Designing a minibinder against a bacterial thioredoxin

The target is a bacterial thiol reductase thioredoxin, with the sequence: MPYDFGAKFDSGLTYTAFLDRHATPEQRRRWDDTFAAMELSAEQTSLLESFTREMKVVVLAGAWCGDCINQCPAFERFAKATDKIQVRYFDRDADADVAAELHTCGAARVPCVVFLSEDGQFCGRYGDRTLSKYRKMMSNIGGAACPTGLLTAEDERNSVVQEWLNEFERIHAMLRTSSRLRQKHGD

The starting binder is: NDKEDEREALSIALDIEKIEAGGGPSGADIEALMKKYNLTEAEVNEAFDYPGPALLRKALEILRRRR

Co-folded model of the target and the binder:
């Protein structure tokens, strides 16, 4: 039987509780700084406010992890913009059962995000990095083979936020157009 | 000196490659690297962004920033 992330969801920590339990003061500061730097645009906020179908989001993370520091604060921005997104965090080191189920390219790489319907059904996963981050990493392997204009400090953060928002939008659209869920909601 | 930096950069690269081969770092791995090499968490995380030969070059660059 597939792993039941829906059953696991309720035992996960909120963003604040996760950082309270697992982050050092310096790690917490870095997460807070990133969150502060990720103010959503009016367009991004309007999209999130238009969400009508609830989603449950499981995140496998590490407070120590640079990729988590650079990406997970966006999820909190999204969750604060709408009551339709509920996010719960699991620690890669402490939550071995979740970590065993969430491998990316052969390892429990973080962050790893699982999207669930309101009733806990698997809808998709994404992680450990956005395409823009991987493009930057690819350019590091090949030297200057990739155009440097694909990634800048400003473009990188904005790209990360927008790329993750695209994933959340895709899942919401899946949930809103699902025949099963439309029948459940009568819409 | 340059030779000491090159030896230390190789040691960093070998430690990181071993960690990556074992499935990537834990929080304890990051802390151990910080302590062993007197690096910040940001510097250690930066090094993990560089695969293969790029890792050795990046590790050397990080060490030379401190000079």
């Amino acid at each position: 039987m597939p792993y039941d992330f829906g059953a696991k969801f309720d035992s996960g920590l909120t963003y604040t509780a996760f950082l309270d339990r697992h982050a050092t003061p310096e790690q917490r500061r870095r997460w807070d700084d990133t969150f502060a730097a990720m103010e959503l645009s009016a367009e991004q906020t309007s999209l999130l406010e238009s969400f009508t179908r609830e989603m449950k989001v499981v995140v496998l993370a590490g407070a120590w992890c640079g990729d988590c520091i650079n990406q997970c604060p966006a999820f909190e921005r999204f969750a604060k913009a709408t009551d339709k997104i509920q996010v719960r965090y699991f620690d890669r080191d402490a939550d071995a059962d979740v970590a065993a189920e969430l491998h990316t390219c052969g390892a429990a790489r973080v962050p790893c995000v699982v999207f669930l319907s309101e009733d806990g059904q698997f809808c998709g996963r994404y992680g450990d990095r956005t395409l823009s981050k991987y493009r930057k990493m690819m350019s590091n392997i090949g030297g200057a083979a990739c155009p440097t204009g694909l990634l800048t400090a400003e473009d990188e953060r904005n790209s990360v936020v927008q790329e993750w928002l695209n994933e959340f939008e895709r899942i919401h659209a899946m949930l809103r157009t699902s025949s099963r869920l439309r029948q459940k909601h009568g819409d | 000196n340059d030779k000491e930096d090159e030896r230390e950069a190789l040691s960093i690269a070998l430690d990181i490659e071993k960690i990556e081969a074992g499935g990537g770092p834990s929080g304890a791995d990051i802390e151990a690297l910080m302590k062993k090499y007197n690096l910040t968490e940001a510097e250690v995380n930066e090094a993990f962004d560089y695969p293969g030969p790029a890792l050795l070059r990046k590790a050397l660059e990080i060490l030379r920033r401190r000079r």

Every structure and every effect on binding described here is a computer prediction, and none has been measured.

The first variant is Ala42Glu, in helix 3 of the binder, where the alanine only grazes the target's Arg30. In your view, is this a gain or a loss for binding? The prediction is a gain, and the variant becomes the current lead. Glu42 rests against target Arg30, although binder Gly23 and Pro25 give up their backbone hydrogen bonds to target Arg92. The longer side chain probably covers the arginine better. Its negative charge may also suit that neighbour, but no salt bridge appears.

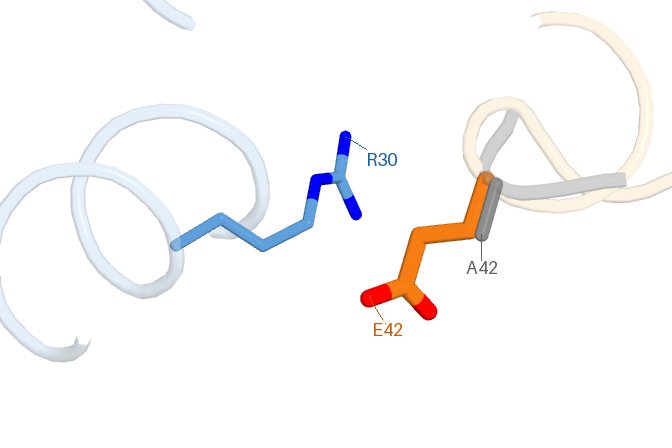
Ala42Glu beside target Arg30, with the old side chain in gray, the new one in orange and the target's residues in blue. Each close-up shows one of several predicted models, with close polar atoms joined by dashes; the text follows the consensus of the predictions, so the two can differ.

The next variant is Lys35Glu + Glu41Asp. Binder Lys35, in helix 2, has no lasting contact with the target. Glu41, in helix 3, hydrogen-bonds to target Gln27, lies against Gln27 and Trp64, and forms a salt bridge with Arg30. What is your call: keep, cut or indifferent? Cut, since predicted binding worsens sharply. The binder no longer takes up a reliable position on the target, so there are no new contacts to interpret. Aspartate has less reach than glutamate, and Lys35Glu reverses a charge, but this variant cannot apportion the blame.

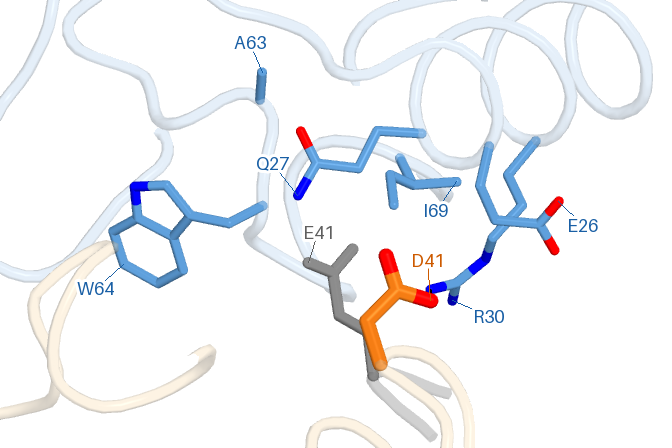
Glu41Asp, with target Glu26, Gln27, Arg30, Ala63, Trp64 and Ile69.

Now take Ile16Val + Pro51Val. Binder Ile16, in helix 1, makes no persistent target contact, while Pro51, in the loop after helix 3, sits against target Ile141. Is the pair a help, a hindrance or neither? It is predicted to help, and both mutations enter the current lead. Val16 stays out of the interface, and Val51 keeps the hydrophobic contact with Ile141. Nearby, the backbone of binder Phe48 gains a hydrogen bond to target Arg129, and binder Asp49 settles against target Lys133. Removing the rigid proline may let this stretch fit more closely, though neither mutation is tested alone.

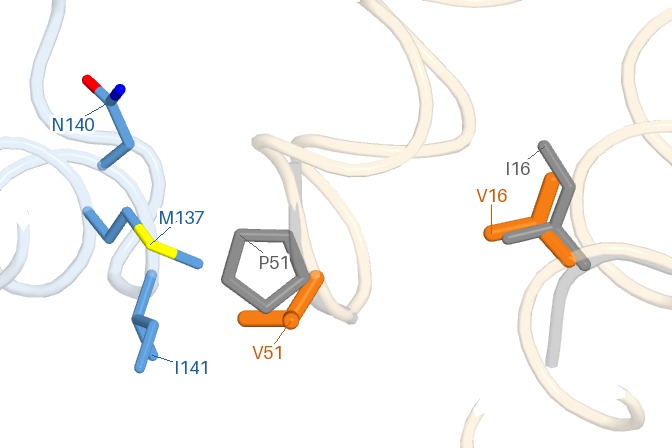
Ile16Val + Pro51Val, with target Met137, Asn140 and Ile141.

Tyr50Ala changes the same binder loop, where the tyrosine leans on target Asn140. Is binding better afterwards, or not? It is predicted to be worse, so the current lead stands. Ala50 has no sustained contact with the target. An aromatic ring offers a broad face to an asparagine side chain, and a methyl group is probably too small to replace it.

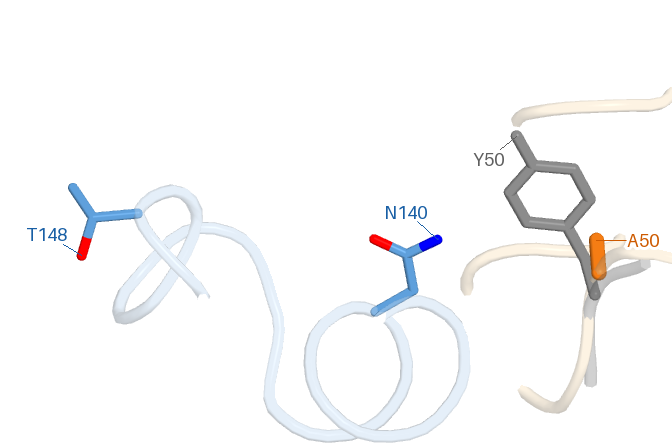
Tyr50Ala, with target Asn140 and Thr148.

Consider Gly27Tyr + Glu42Tyr. Binder Gly27, in helix 2, makes a backbone hydrogen bond to target Asp93, and Glu42 lies lightly against target Arg30. What do you predict for complex formation? It is predicted to be strongly disfavoured, and the pair is dropped. Tyr27 meets target Trp64 and Tyr42 meets Arg30, but the bond to Asp93 is gone and binder Pro25 loses its contact with Trp64. A ring at position 27 may prevent the close approach that glycine allows. The loss of the acid at position 42 could contribute as well.

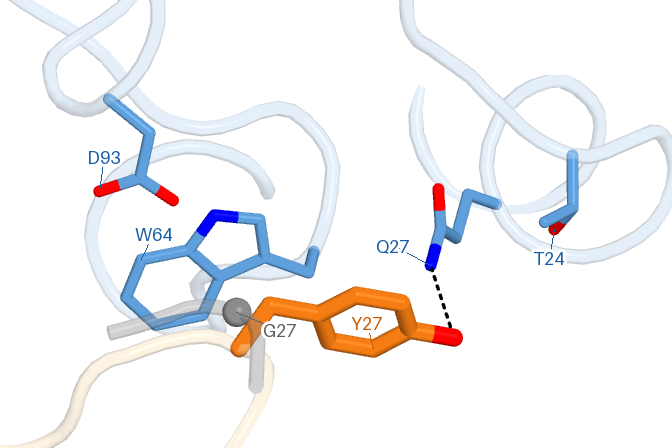
Gly27Tyr, with target Thr24, Gln27, Trp64 and Asp93.

Asp49Met alters binder helix 3. The aspartate forms salt bridges with target Arg129 and Lys133 and rests against the lysine, but it also sits near the like-charged target Asp67. Would you expect a gain or a loss? The prediction is a large loss, and Asp49 stays. No dependable arrangement of the complex emerges with methionine. A neutral side chain removes any repulsion from Asp67 but cannot pair with the basic residues, and that attraction seems to matter much more.

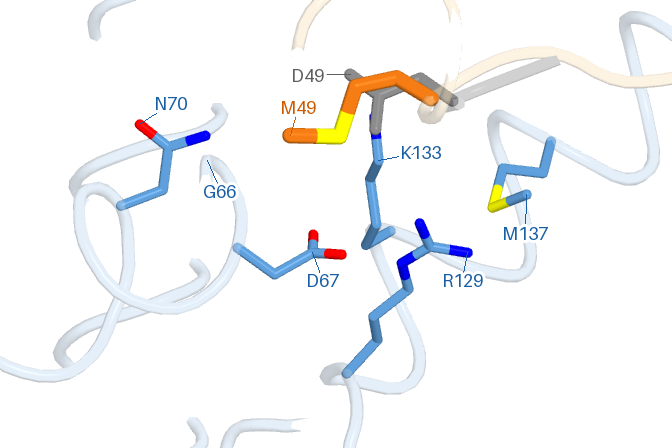
Asp49Met, with target Gly66, Asp67, Asn70, Arg129, Lys133 and Met137.

Arg67Gln changes the binder's C-terminal residue, which has no regular contact with the target. Keep, cut or indifferent? Indifferent, as computed binding is about level, and the current lead retains its arginine. Gln67 does not engage the target either. A charge this far from the interface presumably has little influence.

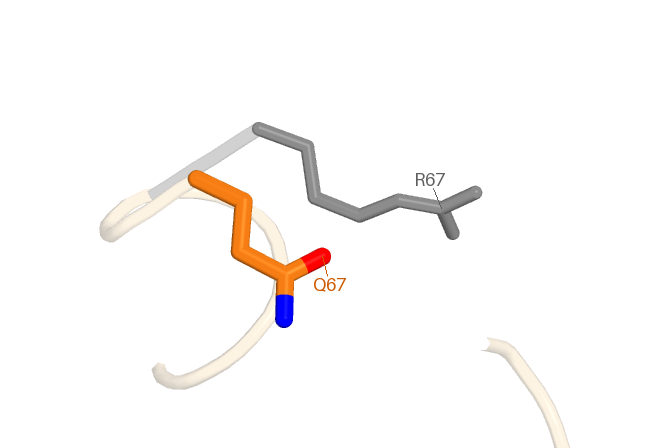
Arg67Gln, with no target residue near enough to be drawn.

Glu41Pro replaces the binder glutamate that engages target Gln27, Arg30 and Trp64. What is your verdict: help, hindrance or neither? The models make it a hindrance, and it is set aside. Pro41 merely brushes target Glu26 and Arg30. Binder Gly27 also loses its bond to target Asp93, and binder Asn45 loses its hydrogen bonds to the backbone of target Trp64 and Gly66. Proline has no polar side chain and no backbone NH, so it may both give up the local interactions and disturb how helix 3 sits.

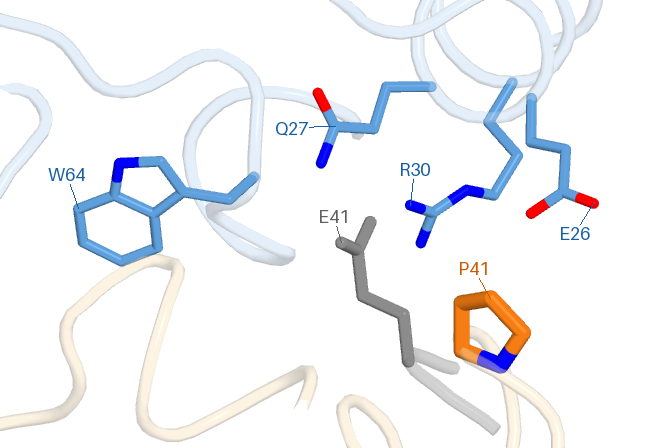
Glu41Pro, with target Glu26, Gln27, Arg30 and Trp64.

In binder helix 4, Arg57Tyr replaces a residue that just skims target Asn140 and Gly143. Does binding improve, or not? It is predicted to be essentially unchanged, and the mutation is not carried forward. Tyr57 finds no stable partner on the target. The arginine's glancing contacts were probably worth little, and the ring adds nothing in their place.

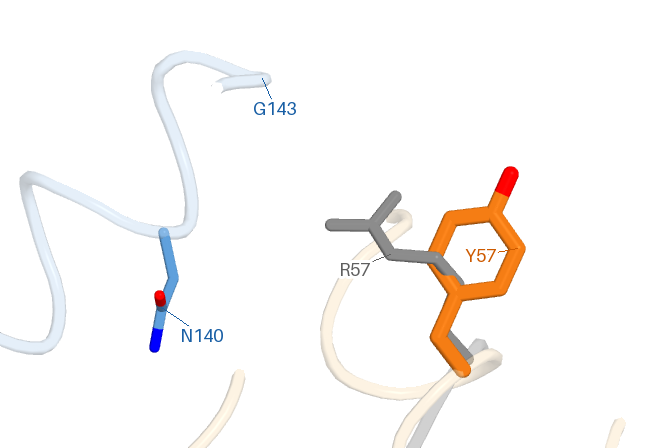
Arg57Tyr, with target Asn140 and Gly143.

Next comes Glu41Asp on its own, shortening the binder side chain that hydrogen-bonds to target Gln27, touches Trp64 and pairs with Arg30. How should complex formation respond? It is predicted to be disfavoured, so Glu41 remains. Asp41 keeps the salt bridge to Arg30, but loses Gln27 and Trp64 and lies near the negative charge of target Glu26. In this setting, the shorter side chain seems to put its carboxylate in a less comfortable place. The setback is smaller than with Lys35Glu + Glu41Asp, although the lead has changed since then, which blurs the comparison.

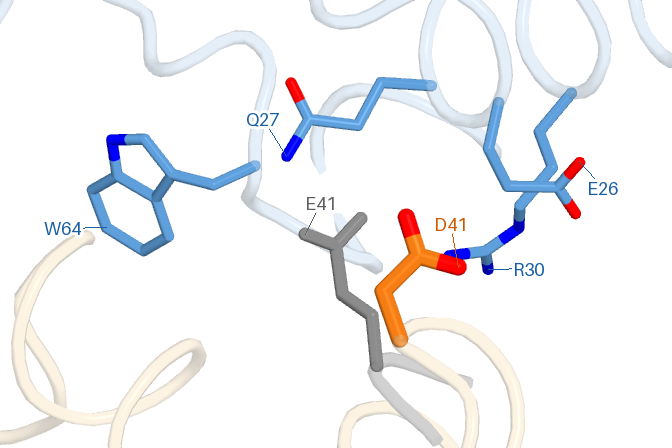
Glu41Asp, with target Glu26, Gln27, Arg30 and Trp64.

Ile30His is in binder helix 2, where the isoleucine lies against target Trp64. Do you see a gain or a loss here? A gain is predicted, and His30 joins the current lead. The histidine keeps the contact with Trp64. Binder Gly24 now makes a backbone hydrogen bond to target Arg92, while binder Asn45 acquires a hydrogen bond to target Arg30 and loses the one to the backbone of Gly66. A compact, flat ring may fit the tryptophan in a way that lets the surrounding polar groups line up better.

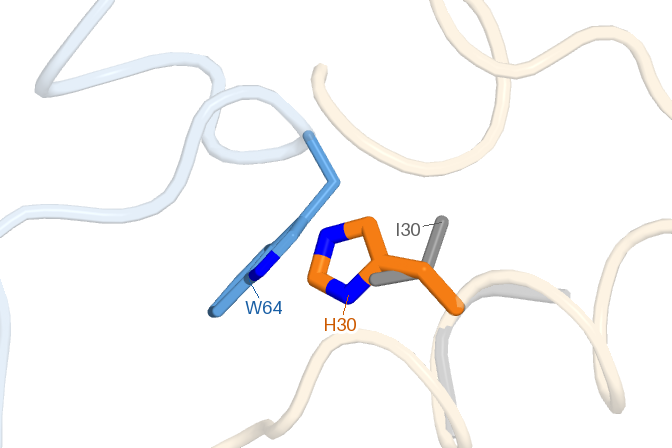
Ile30His beside target Trp64.

His30Arg + Glu42Ala changes the binder histidine that touches target Trp64 and the glutamate that touches target Arg30. Would you keep the pair, cut it or be indifferent? Cut it, because modelled binding is much worse. The prediction gives no trustworthy placement of the binder. Alanine has already done less well than glutamate at position 42, and a long, positive side chain at position 30 may be unwelcome on a surface bearing several arginines. The share due to His30Arg cannot be separated out.

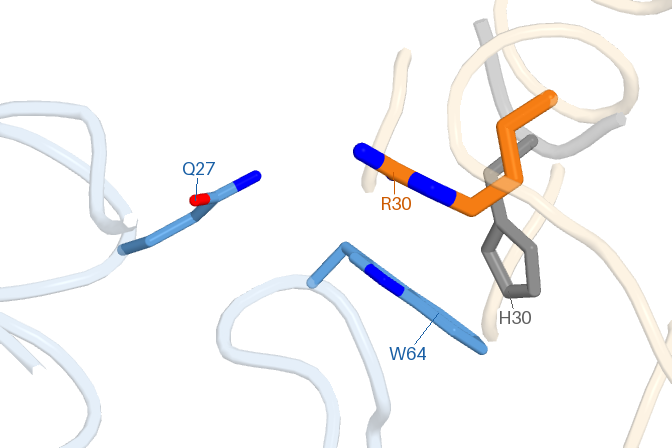
His30Arg, with target Gln27 and Trp64.

Glu41Asp returns, now in a binder that carries His30. As before, the glutamate contacts target Gln27 and Trp64 and forms a salt bridge with Arg30. Is the mutation a help, a hindrance or neither? Neither, really, according to the prediction, and the current lead keeps Glu41. This time Asp41 holds on to Gln27, hydrogen bond included, and lets go of Arg30 and Trp64. Binder Gly24 also loses its bond to target Arg92. Retaining Gln27 and avoiding target Glu26 may be why aspartate is tolerated here, but the contacts do not fully explain why those losses cost so little. The same mutation can evidently fare differently when its surroundings change.

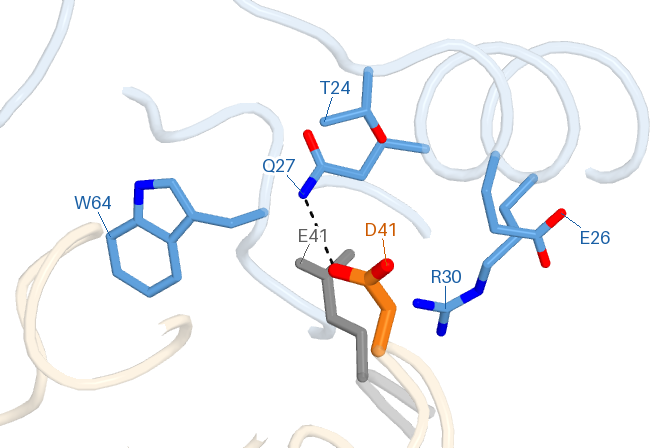
Glu41Asp, with target Thr24, Glu26, Gln27, Arg30 and Trp64.

Gly27Trp replaces the binder glycine whose backbone hydrogen-bonds to target Asp93. Is binding better for it, or not? It is predicted to be far worse, and Gly27 stays. The new ring lies against target Trp64, but the Asp93 bond disappears. So do the bond from binder Gly24 to target Arg92, the contact of binder Glu41 with Trp64, and the bond from binder Asn45 to target Arg30. Bulk here probably pushes the surfaces out of register. This single mutation also suggests that Gly27Tyr contributed to the earlier drop.

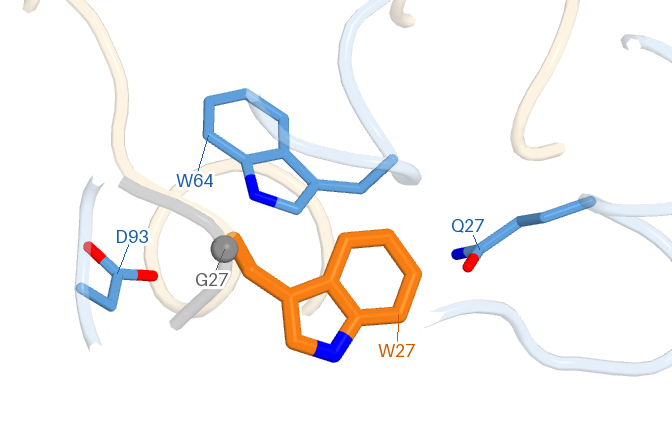
Gly27Trp, with target Gln27, Trp64 and Asp93.

Now consider Gly24Ser + Glu42Gln. Binder Gly24, in the loop after helix 1, makes a backbone hydrogen bond to target Arg92, and Glu42 rests on target Arg30. What outcome do you expect for complex formation? It is predicted to be disfavoured, and neither mutation is kept. Ser24 preserves the backbone bond, adds hydrogen bonds to Arg92 and the backbone of target Ala108, and touches target Arg109. Binder Gly23 gains a backbone bond to Arg109, and Gln42 still lies against Arg30. These richer contacts do not account for the result. Serine might strain a glycine-rich loop, or neutralizing position 42 might remove a useful attraction, and the pair cannot distinguish the two.

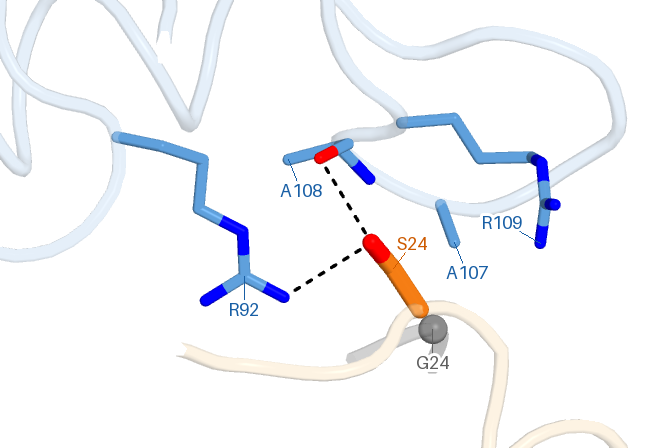
Gly24Ser, with target Arg92, Ala107, Ala108 and Arg109.

The best design overall carries Ile16Val + Ile30His + Ala42Glu + Pro51Val. It is predicted to bind far better than the starting design, with a confidently modelled interface, and its sequence is: NDKEDEREALSIALDVEKIEAGGGPSGADHEALMKKYNLTEEEVNEAFDYVGPALLRKALEILRRRR

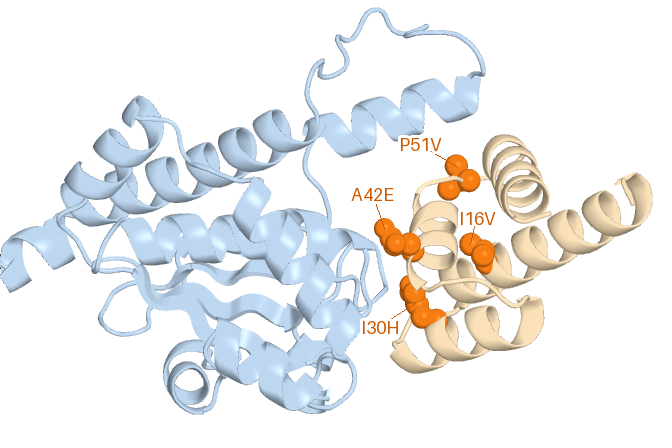
The whole final complex, with the target in pale blue, the binder in pale orange and the side chains that differ from the start as orange spheres.

Around target Trp64, the predictions favour histidine over isoleucine at binder position 30, and glycine at position 27, where the backbone can reach target Asp93. Beside these, the backbones of binder Gly24 and Pro25 bond to target Arg92, and binder Glu20 pairs with target Arg109. In binder helix 3, glutamate is favoured at position 42, against target Arg30. It is also the most dependable choice at position 41, where aspartate is tolerated in only one setting. Binder Asn45 adds hydrogen bonds to target Arg30 and the backbone of Trp64, though neither it nor Glu20 is tested by mutation.

Further along, the predictions favour an acid at binder position 49 to meet target Arg129 and Lys133, despite the nearby Asp67. They also favour a sizeable side chain such as tyrosine at position 50, against target Asn140, and accommodate hydrophobic valine at position 51, against target Ile141. Binder positions 57 and 67 appear indifferent to the changes tried. The choices predicted to weaken binding, and so best avoided, are a bulky ring at position 27, proline at 41, an uncharged replacement such as methionine at 49, and alanine at 50.